Side-chain substitutions in a minibinder against 4-hydroxy-3-methylbut-2-enyl diphosphate reductase

A tryptophan on a strand, flanked by an aspartate and a phenylalanine and close to acidic loops, marked the binding site on the target, 4-hydroxy-3-methylbut-2-enyl diphosphate reductase. All structures and effects on binding were predicted by computer, and none was measured.

Target sequence, possibly a single domain: MKLWEYVDKNVRLVLSDGTSIVGKVIDWFDGYDLDGYDEIVIDDYSYSESSIKEIEIVKGEQLNSRKEV

Starting binder, 79 residues: SARERRIMISLAVRGFERLALKEARGRPLSPEQARFLSLMRRIMREKPMSDLSDGEYERVRRVYLAYKRAEPAERAAAQ

The two are predicted to dock like this:
Amino acid sequence: MKLWEYVDKNVRLVLSDGTSIVGKVIDWFDGYDLDGYDEIVIDDYSYSESSIKEIEIVKGEQLNSRKEV
Amino acid sequence: SARERRIMISLAVRGFERLALKEARGRPLSPEQARFLSLMRRIMREKPMSDLSDGEYERVRRVYLAYKRAEPAERAAAQ
């Protein structure tokens, strides 16, 4: 997964535990050089590539909620 | 804004910690990575990141973004 391609994009993120997050990706961090997983940052939270089941860019959508319960 | 500045500082600290670890493991840093790491070490030796002047913040922001802008191409070249 090329997580750096999602920076500055609004995404729908589905985690392996079934949680769904909608928000703008503001940065990514390379984990490969540290023998780990890449990460993306949405708002104040980081999400490891190992926890991401799906990620898709959403268009025309504004942030309506930072988390789903 | 204050929120944007807090988020940018948080990202810079995380980038610093990761690059410091990369260096400690003996892995080469790009010129942009080395420049950012050097700047952060100099600043953090003297003051908490919460105490940056506006000029220091803008320099951290500019150097951080230069490092991050170069990173995707460097990752693709390394694969």
């Amino acid at each position: 997964m090329k997580l750096w391609e999602y920076v500055d994009k609004n995404v729908r993120l589905v985690l392996s535990d079934g949680t769904s997050i909608v928000g703008k990706v503001i940065d990514w961090f390379d984990g490969y050089d540290l023998d780990g997983y890449d990460e993306i940052v949405i708002d104040d939270y980081s999400y490891s590539e190992s926890s991401i089941k799906e990620i898709e860019i959403v268009k025309g959508e504004q942030l309506n909620s930072r988390k789903e319960v | 804004s204050a929120r944007e500045r807090r988020i940018m500082i948080s990202l810079a600290v995380r980038g610093f910690e990761r690059l410091a670890l990369k260096e400690a493991r003996g892995r080469p840093l790009s010129p942009e990575q080395a420049r950012f790491l050097s700047l952060m070490r100099r600043i953090m030796r003297e003051k908490p990141m919460s105490d940056l002047s506006d000029g220091e913040y803008e320099r951290v922001r500019r150097v951080y973004l230069a490092y991050k802008r170069a990173e995707p191409a460097e990752r693709a070249a390394a694969q």

On binder helix 1, R14 and R18 lay against target F29 and paired with target E39, while R3 paired with target D43. On helix 3, K68, E71, P72 and R75 surrounded the target tryptophan, W28. Each variant was made from the best design so far, the incumbent, and compared with it.

The substitution L11R replaced a helix 1 leucine that rested on target D27, F29 and V41. Its predicted effect was to boost binding, and the variant became the incumbent. The arginine formed a salt bridge with target D27 and a hydrogen bond to the backbone of target I26. These polar contacts probably suited the acidic strand better than hydrophobic packing did.

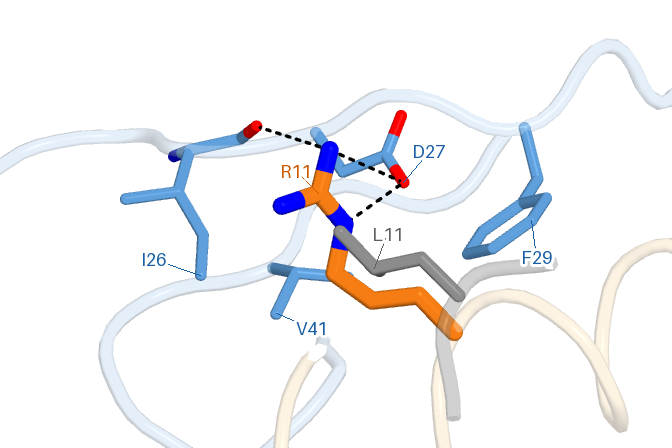
L11R beside target I26, D27, F29 and V41, with the old side chain gray, the new one orange and target residues blue. The close-ups each come from a single predicted structure, whose polar contacts are dashed; the text counts only contacts that most of the models share.

R14A/R18E/L21I altered helix 1, where both arginines engaged target F29 and E39, R18 also bonded to the target D30 backbone, and L21 touched target L34. The predicted outcome was a large loss of affinity. Packing persisted, but the arginines' salt bridges and hydrogen bonds disappeared. Placing a glutamate near target E39 was a plausible cause, although it was not tested alone.

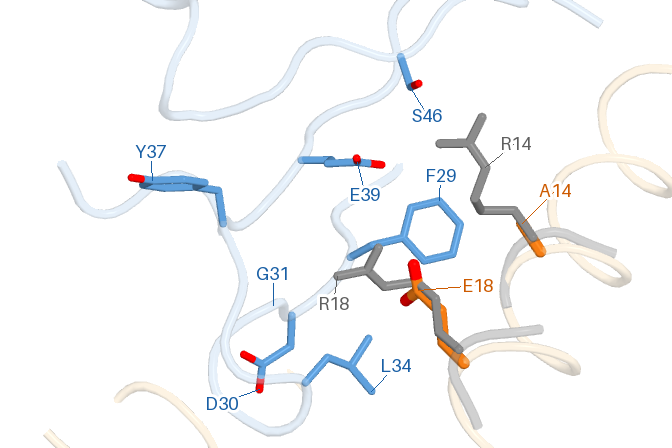
R18E and R14A with target F29, D30, L34, E39 and S46.

In K22V/R75S/Q79W, the original lysine paired with target D33, and the terminal glutamine grazed target W4 and Y32. Binder R75 lay against target W4, W28 and Y32 and bridged to target D30 and D38. The variant was expected to bind far less avidly than the incumbent. It could not be placed reliably on the target, perhaps because short, neutral side chains at 22 and 75 supplied neither reach nor charge.

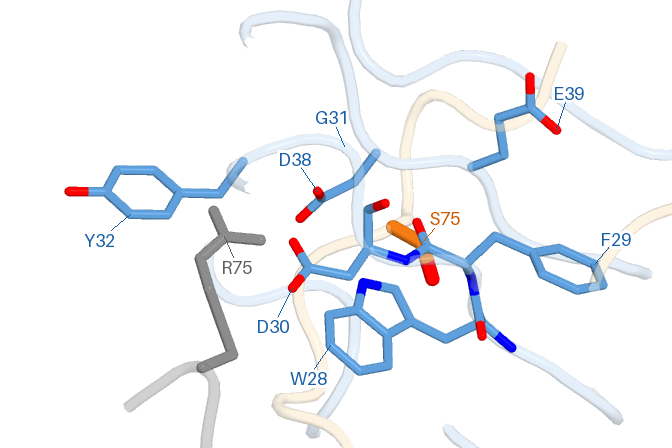
R75S laid onto the earlier pose, with target W28, D30, Y32 and D38.

R6F/R11Q/R27Y exchanged arginines that contacted, respectively, target D44, target I26 and D27, and the target D33 backbone. Afterward, the modelled binder held on much more loosely than the incumbent. Binder F6 found no lasting partner, Q11 hydrogen-bonded to target D27, and Y27, in a loop, leaned on target D33. Removing so much positive charge opposite an acidic surface probably explained the loss.

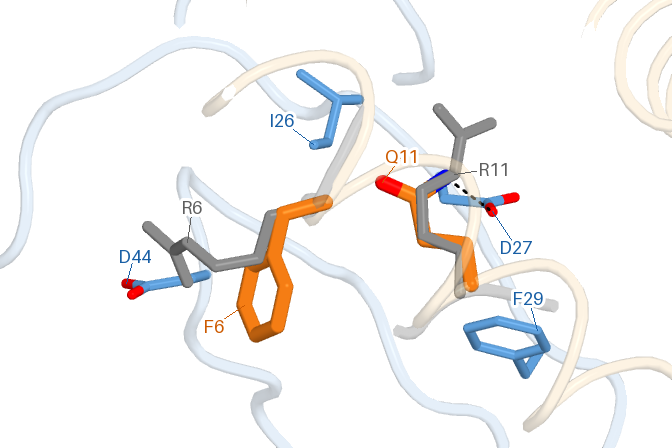
R11Q and R6F with target I26, D27, F29 and D44.

I7M/R75L/A78F changed a helix 1 isoleucine that skimmed target I26, D43 and D44, the arginine on target W28, and a helix 3 alanine touching target Y32. Together they sharply reduced predicted binding. Binder M7 settled against target I26 and D43, but F78 made no stable contact and L75 kept only target W28. The result suggested that hydrophobic bulk could not replace the salt bridges of R75, though the other substitutions may have contributed.

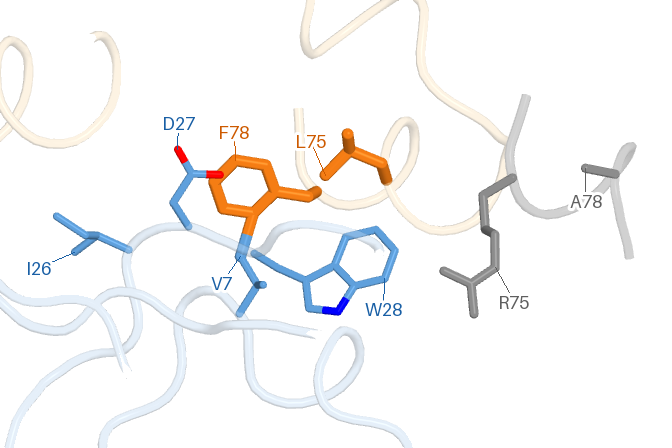
R75L and A78F, with the old binder laid onto the new pose, near target V7, I26, D27 and W28.

S10R/R11L/E71K involved a helix 1 serine with no regular partner, the arginine at target D27, and a glutamate on target W28 near the like-charged target D30. The prediction was essentially no change in affinity, and the incumbent stayed. Binder R10 paired with target D44 and K71 with target D30 and D33, while L11 resumed its original packing. The new salt bridges may have offset the loss of R11.

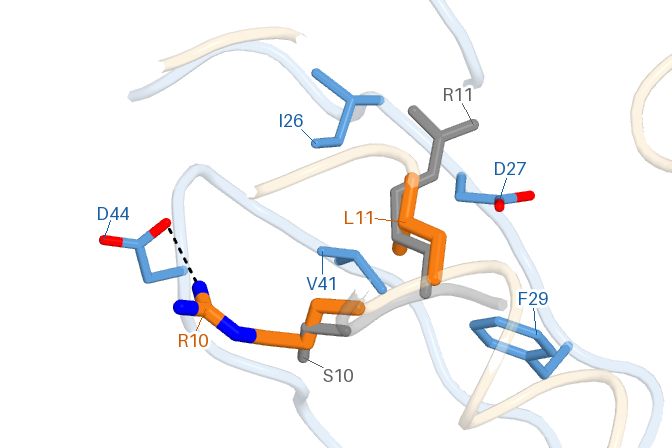
R11L and S10R with target I26, D27, F29, V41 and D44.

R69A shortened a helix 3 arginine that had no sustained contact with the target. This variant was expected to bind about as avidly as the incumbent and was not retained. The alanine was equally uninvolved, suggesting that positive charge was not useful everywhere on the binder.

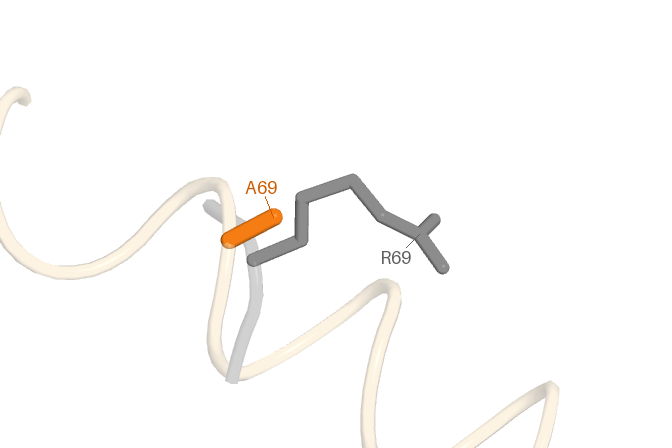
R69A, with no target residue close enough to be drawn.

R25K/A78G/Q79N replaced a helix 1 arginine bonded to the target L34 backbone, the alanine on target Y32, and the lightly engaged terminal glutamine. With these changes, the binder was predicted to grip more loosely than the incumbent. Binder K25 touched target L34 and paired with target D35 but lacked the backbone bond, G78 lost target Y32, and N79 only brushed it. Those losses, or glycine fraying the helix end, could have been responsible.

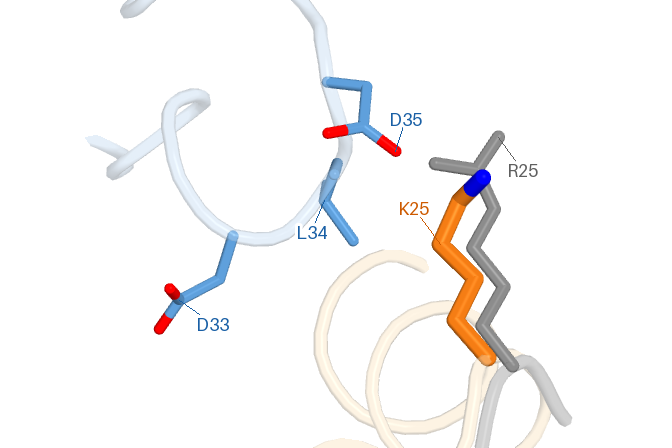
R25K with target D33, L34 and D35.

L21M exchanged the helix 1 leucine lying against target L34. It left computed binding much as it was, and the leucine was kept. Methionine met the same residue, so this hydrophobic contact appeared to tolerate a change of shape.

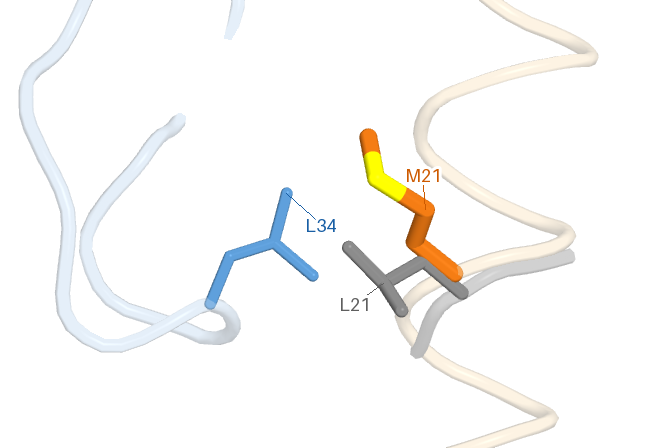
L21M with target L34.

R6V/R11K/K22P altered helix 1 residues paired with target D44, D27 and D33, respectively. A large loss of affinity was predicted, and no dependable bound arrangement emerged. Proline may have distorted the helix while charge was lost at both 6 and 22, so the suitability of lysine at 11 remained unknown.

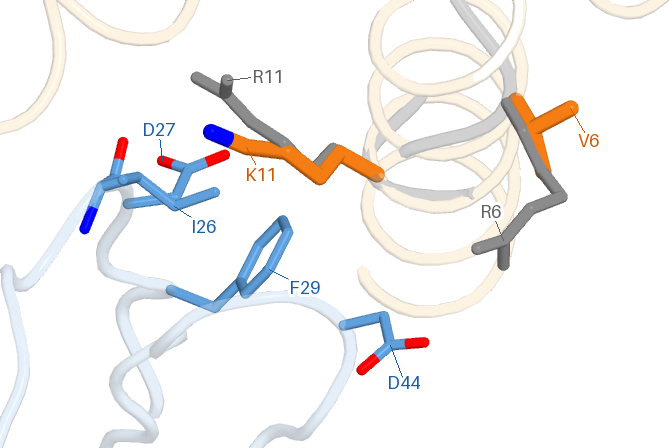
R11K and R6V laid onto the earlier pose, with target I26, D27, F29 and D44.

R18P/K22I/Y64N replaced the arginine spanning target F29, D30, L34 and E39, the lysine at target D33, and a helix 3 tyrosine hydrogen-bonded to target D27. The variant was expected to bind much less avidly than the incumbent. Its contacts could not be assigned with confidence. A proline within helix 1, in place of so well connected an arginine, was a likely contributor.

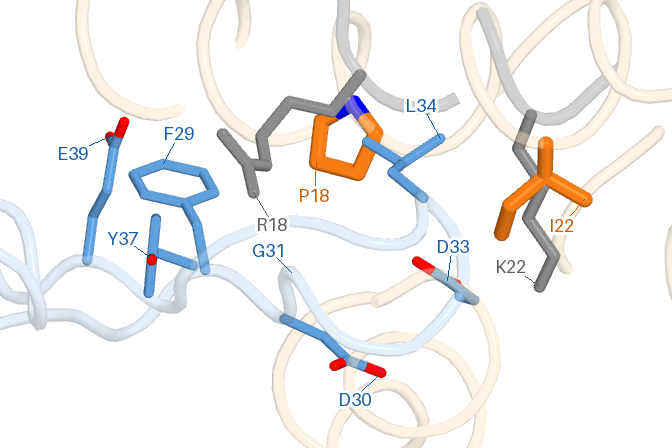
R18P and K22I laid onto the earlier pose, with target F29, D30, D33, L34 and E39.

R11W put tryptophan in place of the arginine bonded to target I26 and D27. After this substitution, the modelled binder held the target more loosely than the incumbent did. The tryptophan lay against target F29, V41, D44, Y45 and S46 and hydrogen-bonded to the target D43 backbone. This broader footprint apparently did not repay the loss of the arginine's salt bridge and bond to the strand.

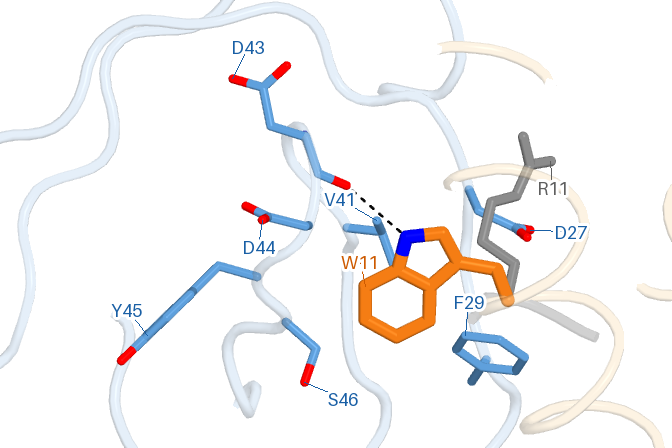
R11W with target D27, F29, V41 and D43 to S46.

R14N changed an arginine that touched target F29, paired with target E39 and hydrogen-bonded to target S46. It left predicted binding essentially unaltered and was not carried forward. Asparagine kept only the contact with target F29. The salt bridge seemed dispensable, possibly because binder R18 also engaged target E39, which pointed further toward R18E as the main liability in R14A/R18E/L21I.

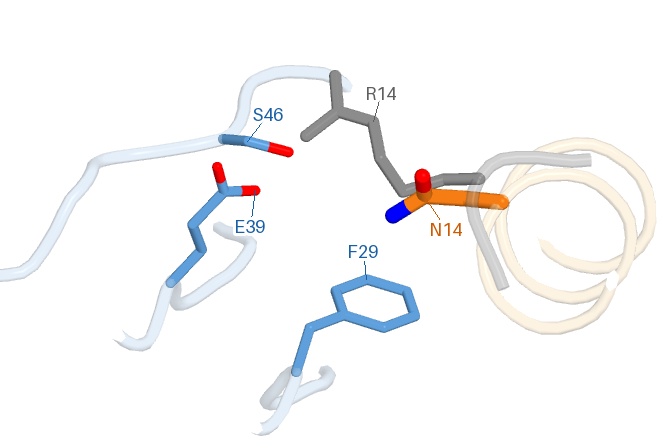
R14N with target F29, E39 and S46.

G15W/R25V/R27Y replaced a helix 1 glycine just within reach of target F29 and the arginines bonded to the backbone of target L34 and D33. The computed outcome was a severe loss of affinity, with no trustworthy model of the complex. Tryptophan may have crowded target F29 while the other substitutions released the acidic loop.

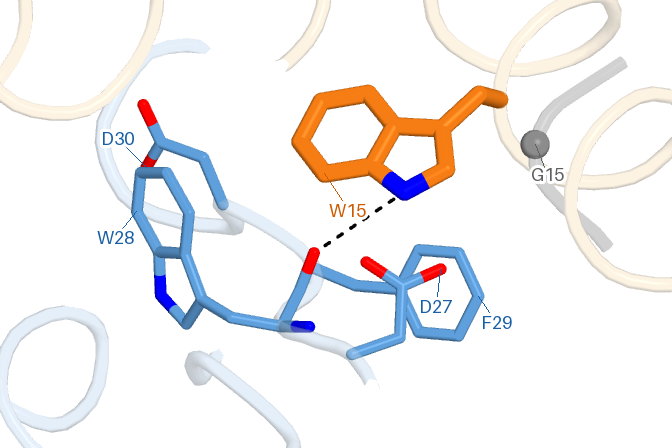
G15W with target D27, W28, F29 and D30.

K68Y exchanged the helix 3 lysine that paired with target D27 and hydrogen-bonded to the target W28 backbone. The resulting binder was expected to bind far less avidly than the incumbent, and its position on the target was uncertain. Here a single substitution was responsible. A bulky, neutral ring presumably could not serve both a carboxylate and a backbone carbonyl as the lysine's ammonium group had.

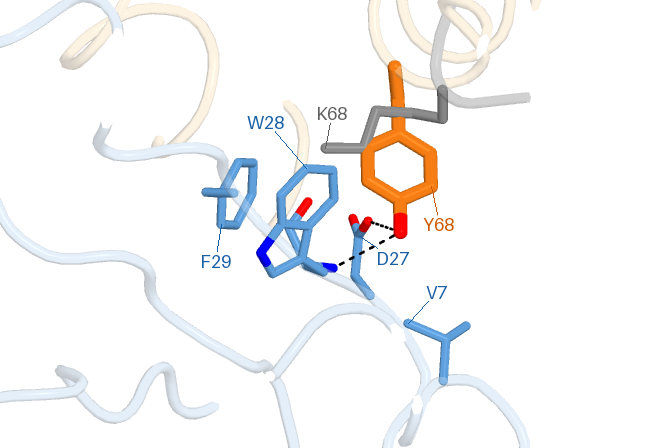
K68Y with target V7, D27, W28 and F29.

Q33K/A66E/E74R changed one binder residue in helix 2 and two in helix 3, none in lasting contact with the target. Afterward, the binder was predicted to hold on more tightly than the incumbent, which it replaced. The new side chains made no lasting contacts either. Elsewhere, binder K22 gained a salt bridge to target D30 and, with R25, settled against target L34, while the contacts of R14 with target S46 and A78 with target Y32 lapsed. The contacts did not clearly explain the gain, though a higher net positive charge may have helped.

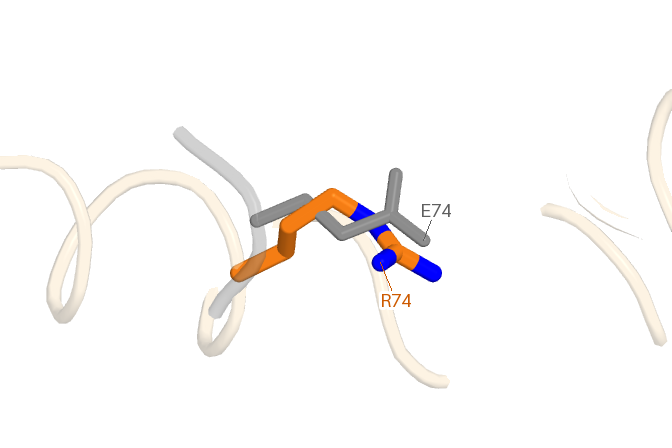
E74R, with no target residue close enough to be drawn.

The best design overall thus carried L11R/Q33K/A66E/E74R. Its interface was modelled with confidence, and it was predicted to bind far better than the starting binder.

Final sequence: SARERRIMISRAVRGFERLALKEARGRPLSPEKARFLSLMRRIMREKPMSDLSDGEYERVRRVYLEYKRAEPARRAAAQ

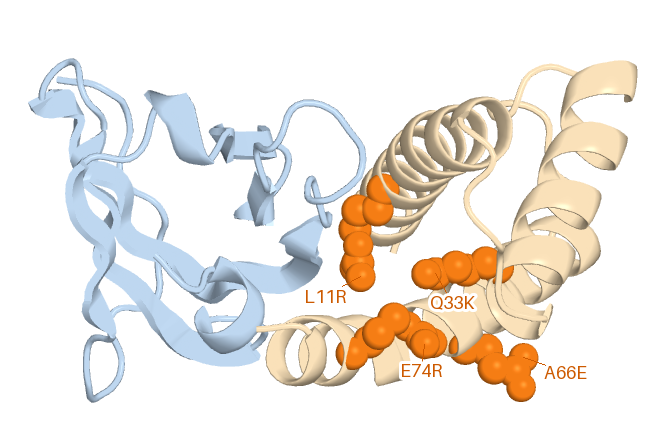
The final complex, with the target pale blue, the binder pale orange and side chains that differ from the start as orange spheres.

Overall, the predictions favored long, basic side chains that could reach the target's carboxylates and backbone while lying along its aromatic rings. The clearest evidence was for binder R11 and K68, both directed at target D27. Combined substitutions also supported R18 at target F29 and E39, R75 at target W28, D30 and D38, and, less directly, K22 and R25 along the acidic loop. Binder positions 14, 21 and 69 tolerated asparagine, methionine and alanine, respectively. The predictions disfavored aromatic replacements at 11 and 68, as well as variants that put proline in helix 1, an acid at 18 or bulk at 15, or that stripped several positive charges from the interface.